The starting design was a 94-residue helical minibinder directed at a DUF4325 domain-containing protein from Moraxellaceae. All structures and binding outcomes described here were computed, not measured.

Target sequence: MSIINVANDFSLMPSGRHRSDGSYTGDHFYEILIREIEKVPEDEKIIINFDGVLAAGSSFLEQAFAGLIREKKISKSQFFNKFEIVANEYPEIREKVKRYVSEA

Starting binder sequence: SEEERARRAELKEDLIERVNAYAVVVIEGGGDPAKLEEIREEIREFFRRTGIPREIQRVVFRSLAEMRRAPDRASKIRVHRRLRRAIDRAPFFN

This is the structural model for those sequences.
């Protein structure tokens, strides 16, 4: 089982879409997600834990997660089967990720 | 009504996005005064056009000022978390 703890492993406040917007952006995190998909066995889930972040920007979330669908790295159903988004502190983060993937 | 609840949920989400943008500049972005003032004015205009209760507006502006003046990163983070709780719990949004 693979777990990415966003606050500790990436950023307390991920924001921005592209690397030109800052250090901890959606396209940066997208690359991390791609590497994790390649590394983790097909039958194991990847947990993305947002608990502990102070914020996660909408452009960040959309670029990182909807990017997987746009670039045809996985299908929408494969996303929901493969990934578990944990966001108990700020549930709107999980809701936004689900929305962006569903609408991609 | 269901429409009013949906509208208030969208307003809450938009307010949170704007408050988070301010916090990013204060906590991680070097605190550029021009950028902070730009975001603050955008929040003021947001409040003007949406009719969000003045009680919430006062809490937000006091918290932004407090966050800016806080002496260190940890204090700024505590102010932001307190503000987020106040927004999340405000009756107008629930």

The binder met the target through helices 1 and 4. On helix 1, Glu13 formed a salt bridge with target Arg99, while Glu17 paired with target Lys96 and hydrogen-bonded to target Ser58. Further along, Asn20 rested on target Ala55, and Val24, Ile27 and Glu28 gathered around target Met13. On helix 4, Ile77, His80 and Arg81 lay against target Leu54, and Arg81 and Arg84 formed salt bridges with target Glu89 and Glu92, respectively.

Each mutant carried changes to the binder and was compared with its parent, the best design at that point.

## Mutant 1

With p.Ile16Val in helix 1 and p.Asp88Glu in helix 4, computed binding went down. Ile16 had only grazed target Glu92, and Asp88 target Tyr90. The mutant could not be placed reliably on the target, and such marginal contacts did not explain the loss. Neither change was kept.

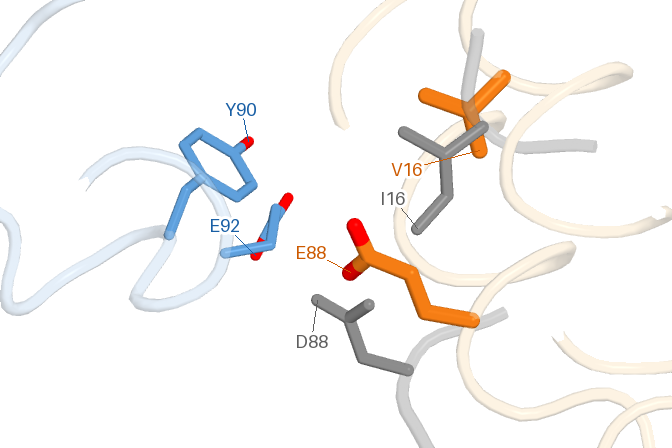
Changes p.Asp88Glu and p.Ile16Val near target Tyr90 and Glu92, with old side chains in gray, new ones in orange and target residues in blue. The close-ups each come from a single predicted structure, whose polar contacts are dashed; the description keeps to bonds found in a majority of the models.

## Mutant 2

The pair p.Ala23Trp and p.Ile77Trp ranked far worse and was dropped. Ala23 on helix 1 had been just within reach of target Met13, and Ile77 on helix 4 had rested on target Leu54. No dependable binding mode emerged, possibly because the bulky indole rings could not be accommodated.

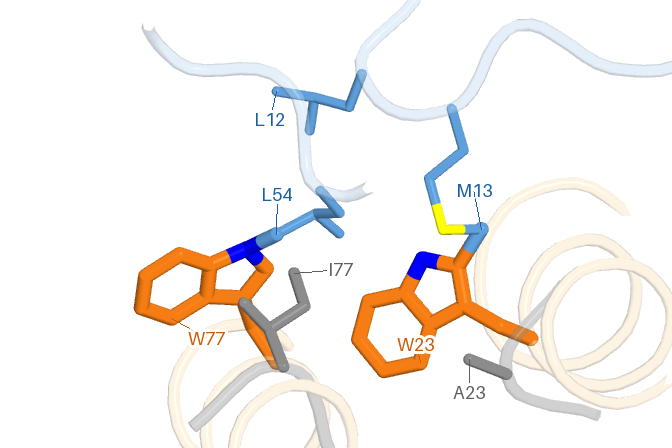
Changes p.Ile77Trp and p.Ala23Trp with target Leu12, Met13 and Leu54.

## Mutant 3

Combining p.Glu13Ser, p.Glu28Lys and p.Arg73Tyr left predicted affinity about the same. The binder shifted, bringing Lys28 against target Leu12, Gly52 and Leu54, while Tyr73 on helix 4 hydrogen-bonded to target Glu89. Ser13, however, lacked the salt bridge to target Arg99, and Glu17 lost its polar bonds to target Ser58 and Lys96. Gains and losses apparently cancelled, and the parent was retained.

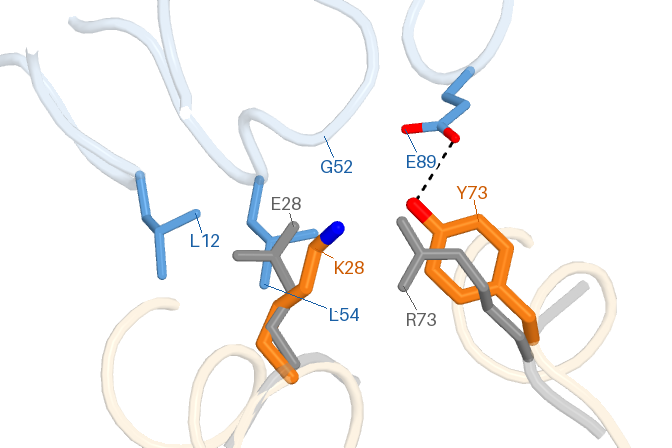
Changes p.Glu28Lys and p.Arg73Tyr with target Leu12, Gly52, Leu54 and Glu89, the parent superimposed on the new pose.

## Mutant 4

Together, p.Asn20Trp and p.Arg81Tyr were predicted to impair binding severely. No reliable complex was obtained, and both were discarded. Tryptophan may have been too large for the place of Asn20 beside target Ala55, and a neutral tyrosine could not reproduce the salt bridge from Arg81 to target Glu89.

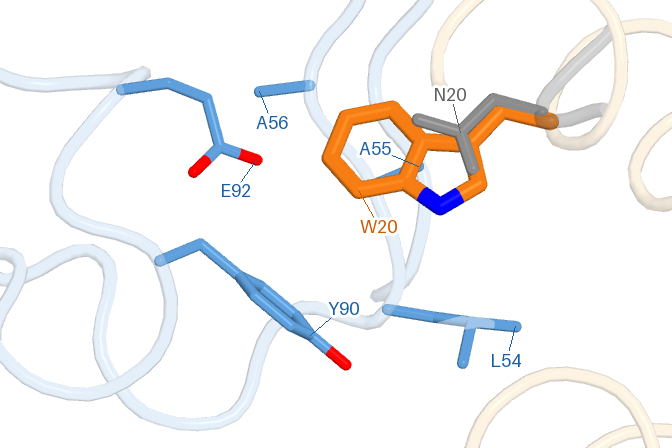
Change p.Asn20Trp overlaid on the parent's pose, near target Leu54, Ala55 and Tyr90.

## Mutant 5

The single change p.Ile77Leu made predicted affinity fall sharply. Ile77 had sat against target Leu54, whereas the mutant's placement was uncertain. Leucine is just as large and similarly hydrophobic, so side-chain shape probably mattered, a reading that also fitted the tryptophan tried here. Isoleucine stayed.

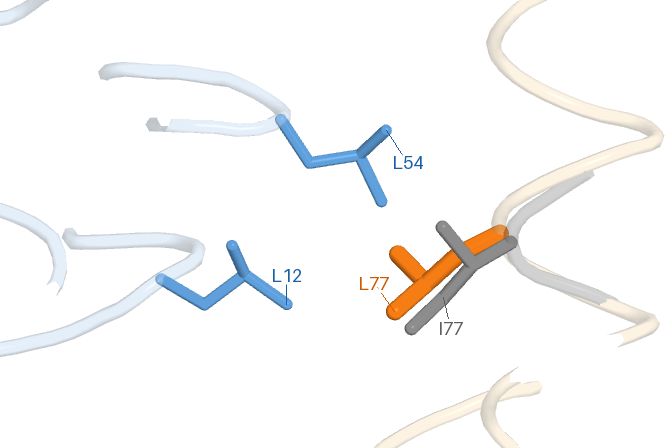
Change p.Ile77Leu overlaid on the parent's pose, with target Leu12 and Leu54.

## Mutant 6

A mutant carrying only p.Glu28Tyr was expected to be a much weaker binder and was set aside. Glu28 had lain against target Met13, and with tyrosine no convincing arrangement was found. Since lysine had been tolerated alongside other changes, the position may suit a flexible, charged side chain better than an aromatic ring.

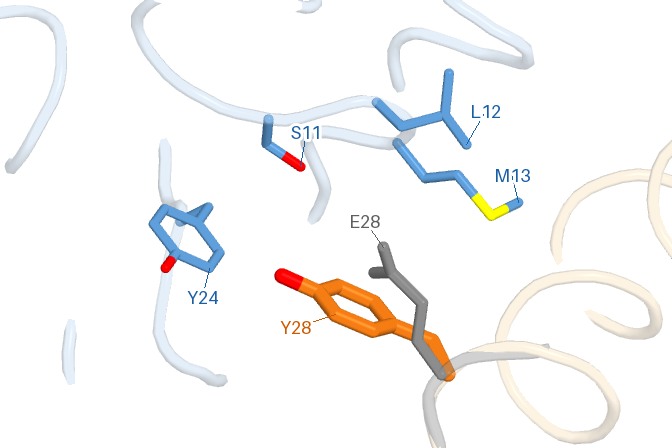
Change p.Glu28Tyr overlaid on the parent's pose, with target Ser11, Leu12, Met13 and Tyr24.

## Mutant 7

Introducing p.Glu17Tyr with p.Arg84Val sent computed binding far down, and neither was adopted. The changes removed the charged partners of target Lys96 and Glu92, along with the long side chain that had covered target Tyr90. The binding mode was unresolved, and either change could have been responsible.

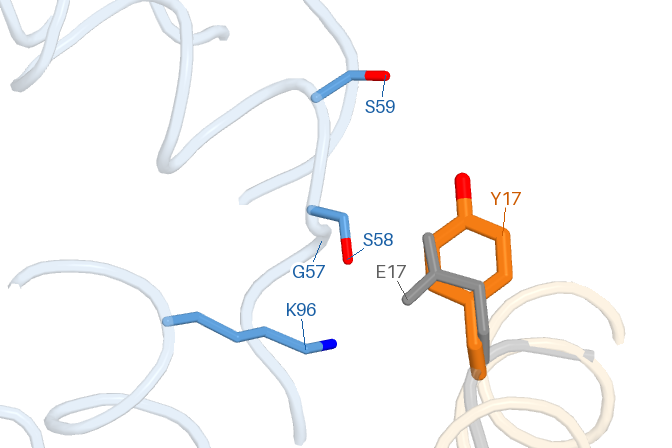
Change p.Glu17Tyr overlaid on the parent's pose, with target Gly57, Ser58, Ser59 and Lys96.

## Mutant 8

The combination of p.Glu10Ala, p.Asn20Ala and p.Glu38Lys ranked far better and became the parent. Where Asn20 had touched target Ala55, Ala20 nestled against target Met13 and Leu54 in a shifted pose. Binder Glu17 and Ala21 also reached target Met13, although Glu17 lost its hydrogen bond to the backbone of target Ser58. Binder Glu13 left target Arg99 and hydrogen-bonded to that serine.

A small nonpolar side chain plausibly let helix 1 settle onto the hydrophobic patch. Position 10 on helix 1 and position 38 on helix 2 made no lasting target contact before or after, but their changes made the binder less negative and may have contributed.

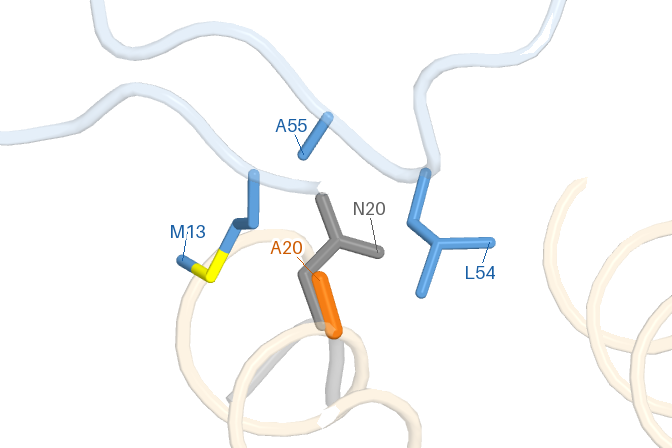
Change p.Asn20Ala with target Met13, Leu54 and Ala55, the previous parent superimposed on the new pose.

## Mutant 9

On its own, p.Lys76Val in helix 4 was predicted to improve binding, and it was carried forward. Neither residue engaged the target consistently, and the only difference noted was that binder Glu17 eased away from target Met13. The contacts did not account for the gain.

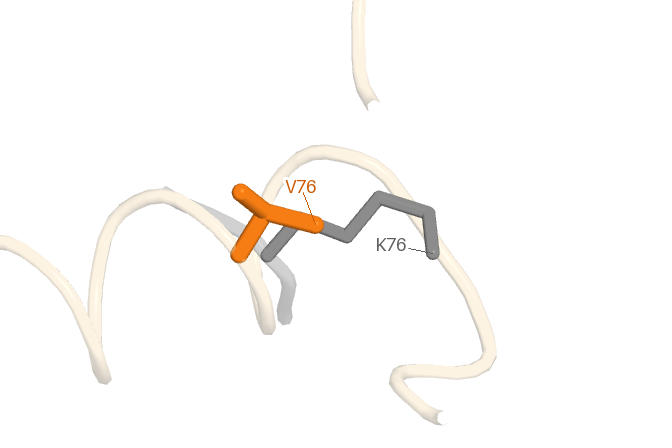
Change p.Lys76Val, with no target residue near enough to be drawn.

## Mutant 10

With p.Ile16Val and p.Glu17Leu, predicted affinity rose, and both entered the parent. Glu17 had by then only skimmed the target, whereas Leu17 fitted against target Met13 and Gly57. Binder Arg84 also gained a hydrogen bond to the backbone of target Leu54, while position 16 remained in slight contact with target Ala55. Exchanging a carboxylate for a hydrocarbon beside methionine offered a likely explanation, though leucine was not tested alone.

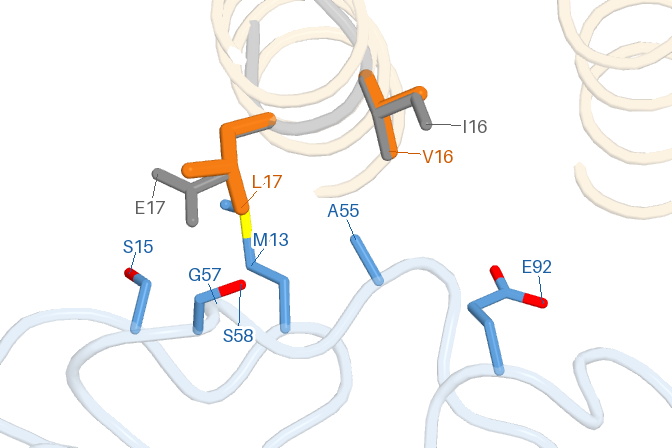
Changes p.Glu17Leu and p.Ile16Val near target Met13, Ala55, Gly57 and Ser58.

## Mutant 11

After p.Val16Met and p.Arg81Val, computed binding went down steeply, so the parent stood. Met16 hardly reached target Ala55, much like valine. Val81 lost the salt bridge to target Glu89, and the hydrogen bond from binder Arg84 moved from the backbone of target Leu54 to that of Glu89. The missing charge pair seemed the likelier cause.

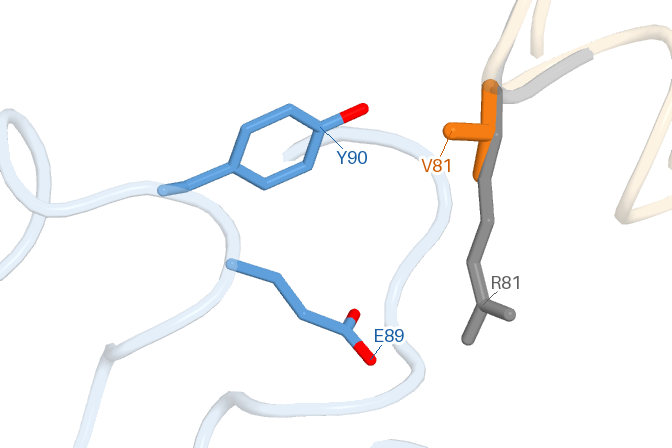
Change p.Arg81Val with target Glu89 and Tyr90.

## Mutant 12

The helix 4 changes p.His80Leu, p.Arg81Tyr and p.Arg84Leu ranked far worse and were not kept. In the parent, His80 had leaned on target Leu54, and the arginines had paired with target Glu89 and Glu92. The mutant had no well-defined position, perhaps because an uncharged face suited this acidic edge poorly.

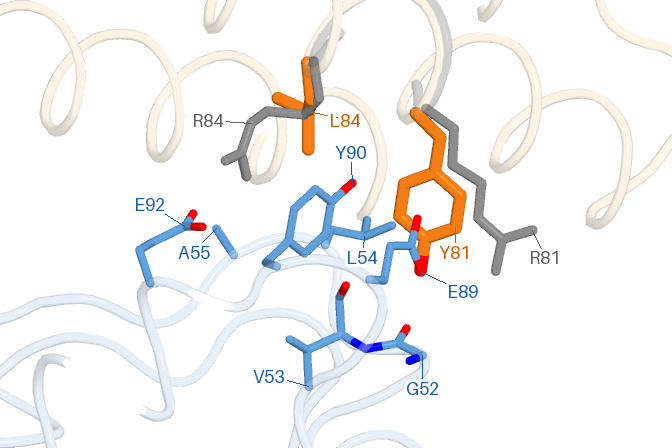
Changes p.Arg81Tyr and p.Arg84Leu overlaid on the parent's pose, near target Leu54, Glu89, Tyr90 and Glu92.

## Mutant 13

With p.Ala10Glu, p.Glu13Asp and p.His80Lys, predicted affinity fell a long way, and the mutant was discarded. Asp13 kept the salt bridge that Glu13 had made with target Lys96 but lost the hydrogen bonds to target Ser58, presumably through its shorter reach. Lys80 stayed against target Leu54 and hydrogen-bonded to its backbone, while binder Arg84 lost its own bond there. Glu10 made no persistent contact. The individual effects could not be separated.

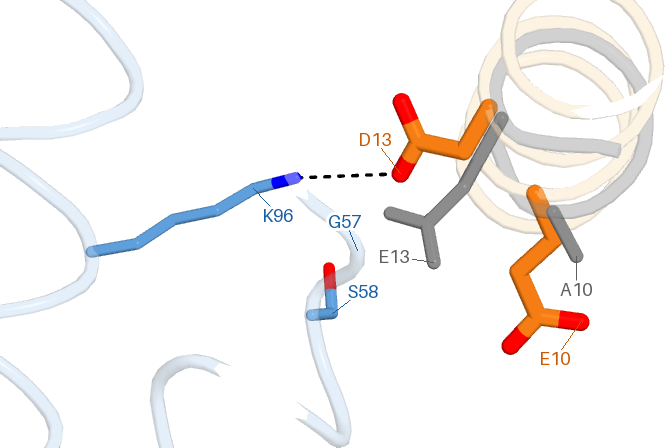
Changes p.Glu13Asp and p.Ala10Glu with target Gly57, Ser58 and Lys96.

## Mutant 14

The charge reversal p.Lys35Glu left computed binding essentially unchanged. This was consistent with a helix 2 site where neither side chain held a contact with the target. The parent kept its lysine.

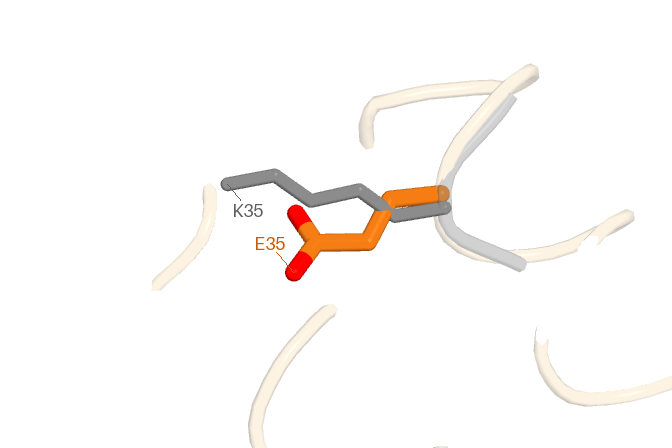
Change p.Lys35Glu, with no target residue close enough to show.

## Mutant 15

Pairing p.Leu17His with p.Arg81Leu was predicted to impair binding. His17 still met target Met13 but no longer Gly57, and Leu81 exchanged the salt bridge to target Glu89 for contact with target Tyr90. Binder His80 gained a hydrogen bond to that tyrosine, while Glu13 sat less closely on target Ser58. The new contacts apparently did not offset the losses, and neither change was retained.

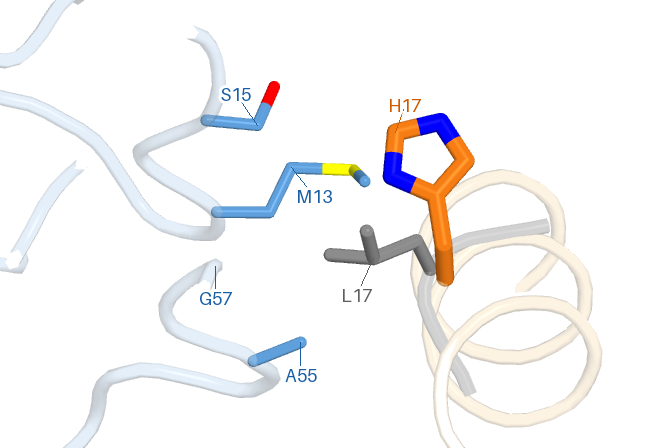
Change p.Leu17His with target Met13, Ser15, Ala55 and Gly57.

## Mutant 16

The mutant with p.Ala20Leu, p.Ala23Gly and p.Arg81Glu was expected to be a far weaker binder. It gave no trustworthy complex and was dropped. Leucine may have crowded target Met13 and Leu54 where Ala20 had fitted, and glycine at a marginal contact may have loosened helix 1. Glu81 would also have faced target Glu89 with a like charge.

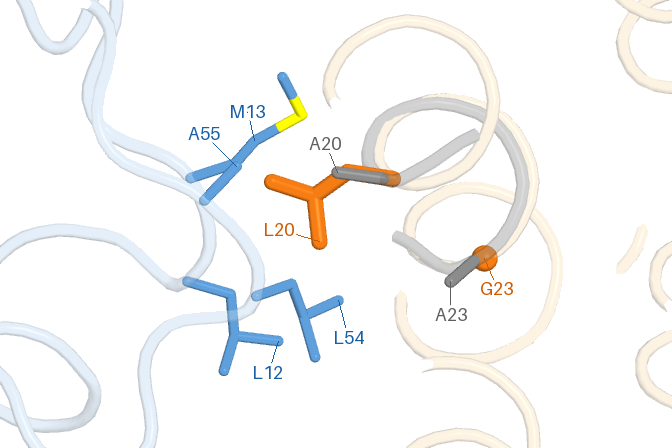
Changes p.Ala20Leu and p.Ala23Gly overlaid on the parent's pose, with target Leu12, Met13, Leu54 and Ala55.

## The best design and the target's preferences

Mutant 10 was the best design overall and ranked far better than the start, with a confidently predicted interface. It carried p.Glu10Ala, p.Ile16Val, p.Glu17Leu, p.Asn20Ala, p.Glu38Lys and p.Lys76Val.

Final binder sequence: SEEERARRAALKEDLVLRVAAYAVVVIEGGGDPAKLEKIREEIREFFRRTGIPREIQRVVFRSLAEMRRAPDRASVIRVHRRLRRAIDRAPFFN

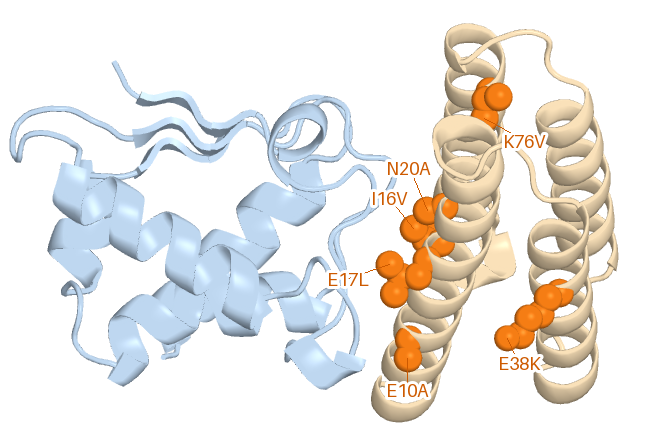
The whole final complex, with the target in pale blue, the binder in pale orange and side chains that differ from the start as orange spheres.

The predictions favored a nonpolar helix 1 face, with binder Leu17, Ala20, Ala21 and Val24 around target Met13, extended by Ile27 and Glu28 against target Leu12. Target Leu54 was covered by binder Ala20 and His80. Position 20 appeared to need a small side chain, since mutants bearing leucine or tryptophan there ranked far worse.

Around this center, they favored complementary charges. Binder Glu13 was long enough to reach both target Ser58 and Lys96. Binder Arg81 paired with target Glu89, and Arg84 paired with target Glu92 while engaging Tyr90 and the Leu54 backbone. Every mutant that replaced either arginine ranked worse, although each also carried other changes.

The predictions therefore argued against bulk at position 20 and against removing positive charge at positions 81 and 84. Single changes also disfavored leucine at 77 and tyrosine at 28 in the starting design, and favored valine over lysine at 76, a position without a stable target contact.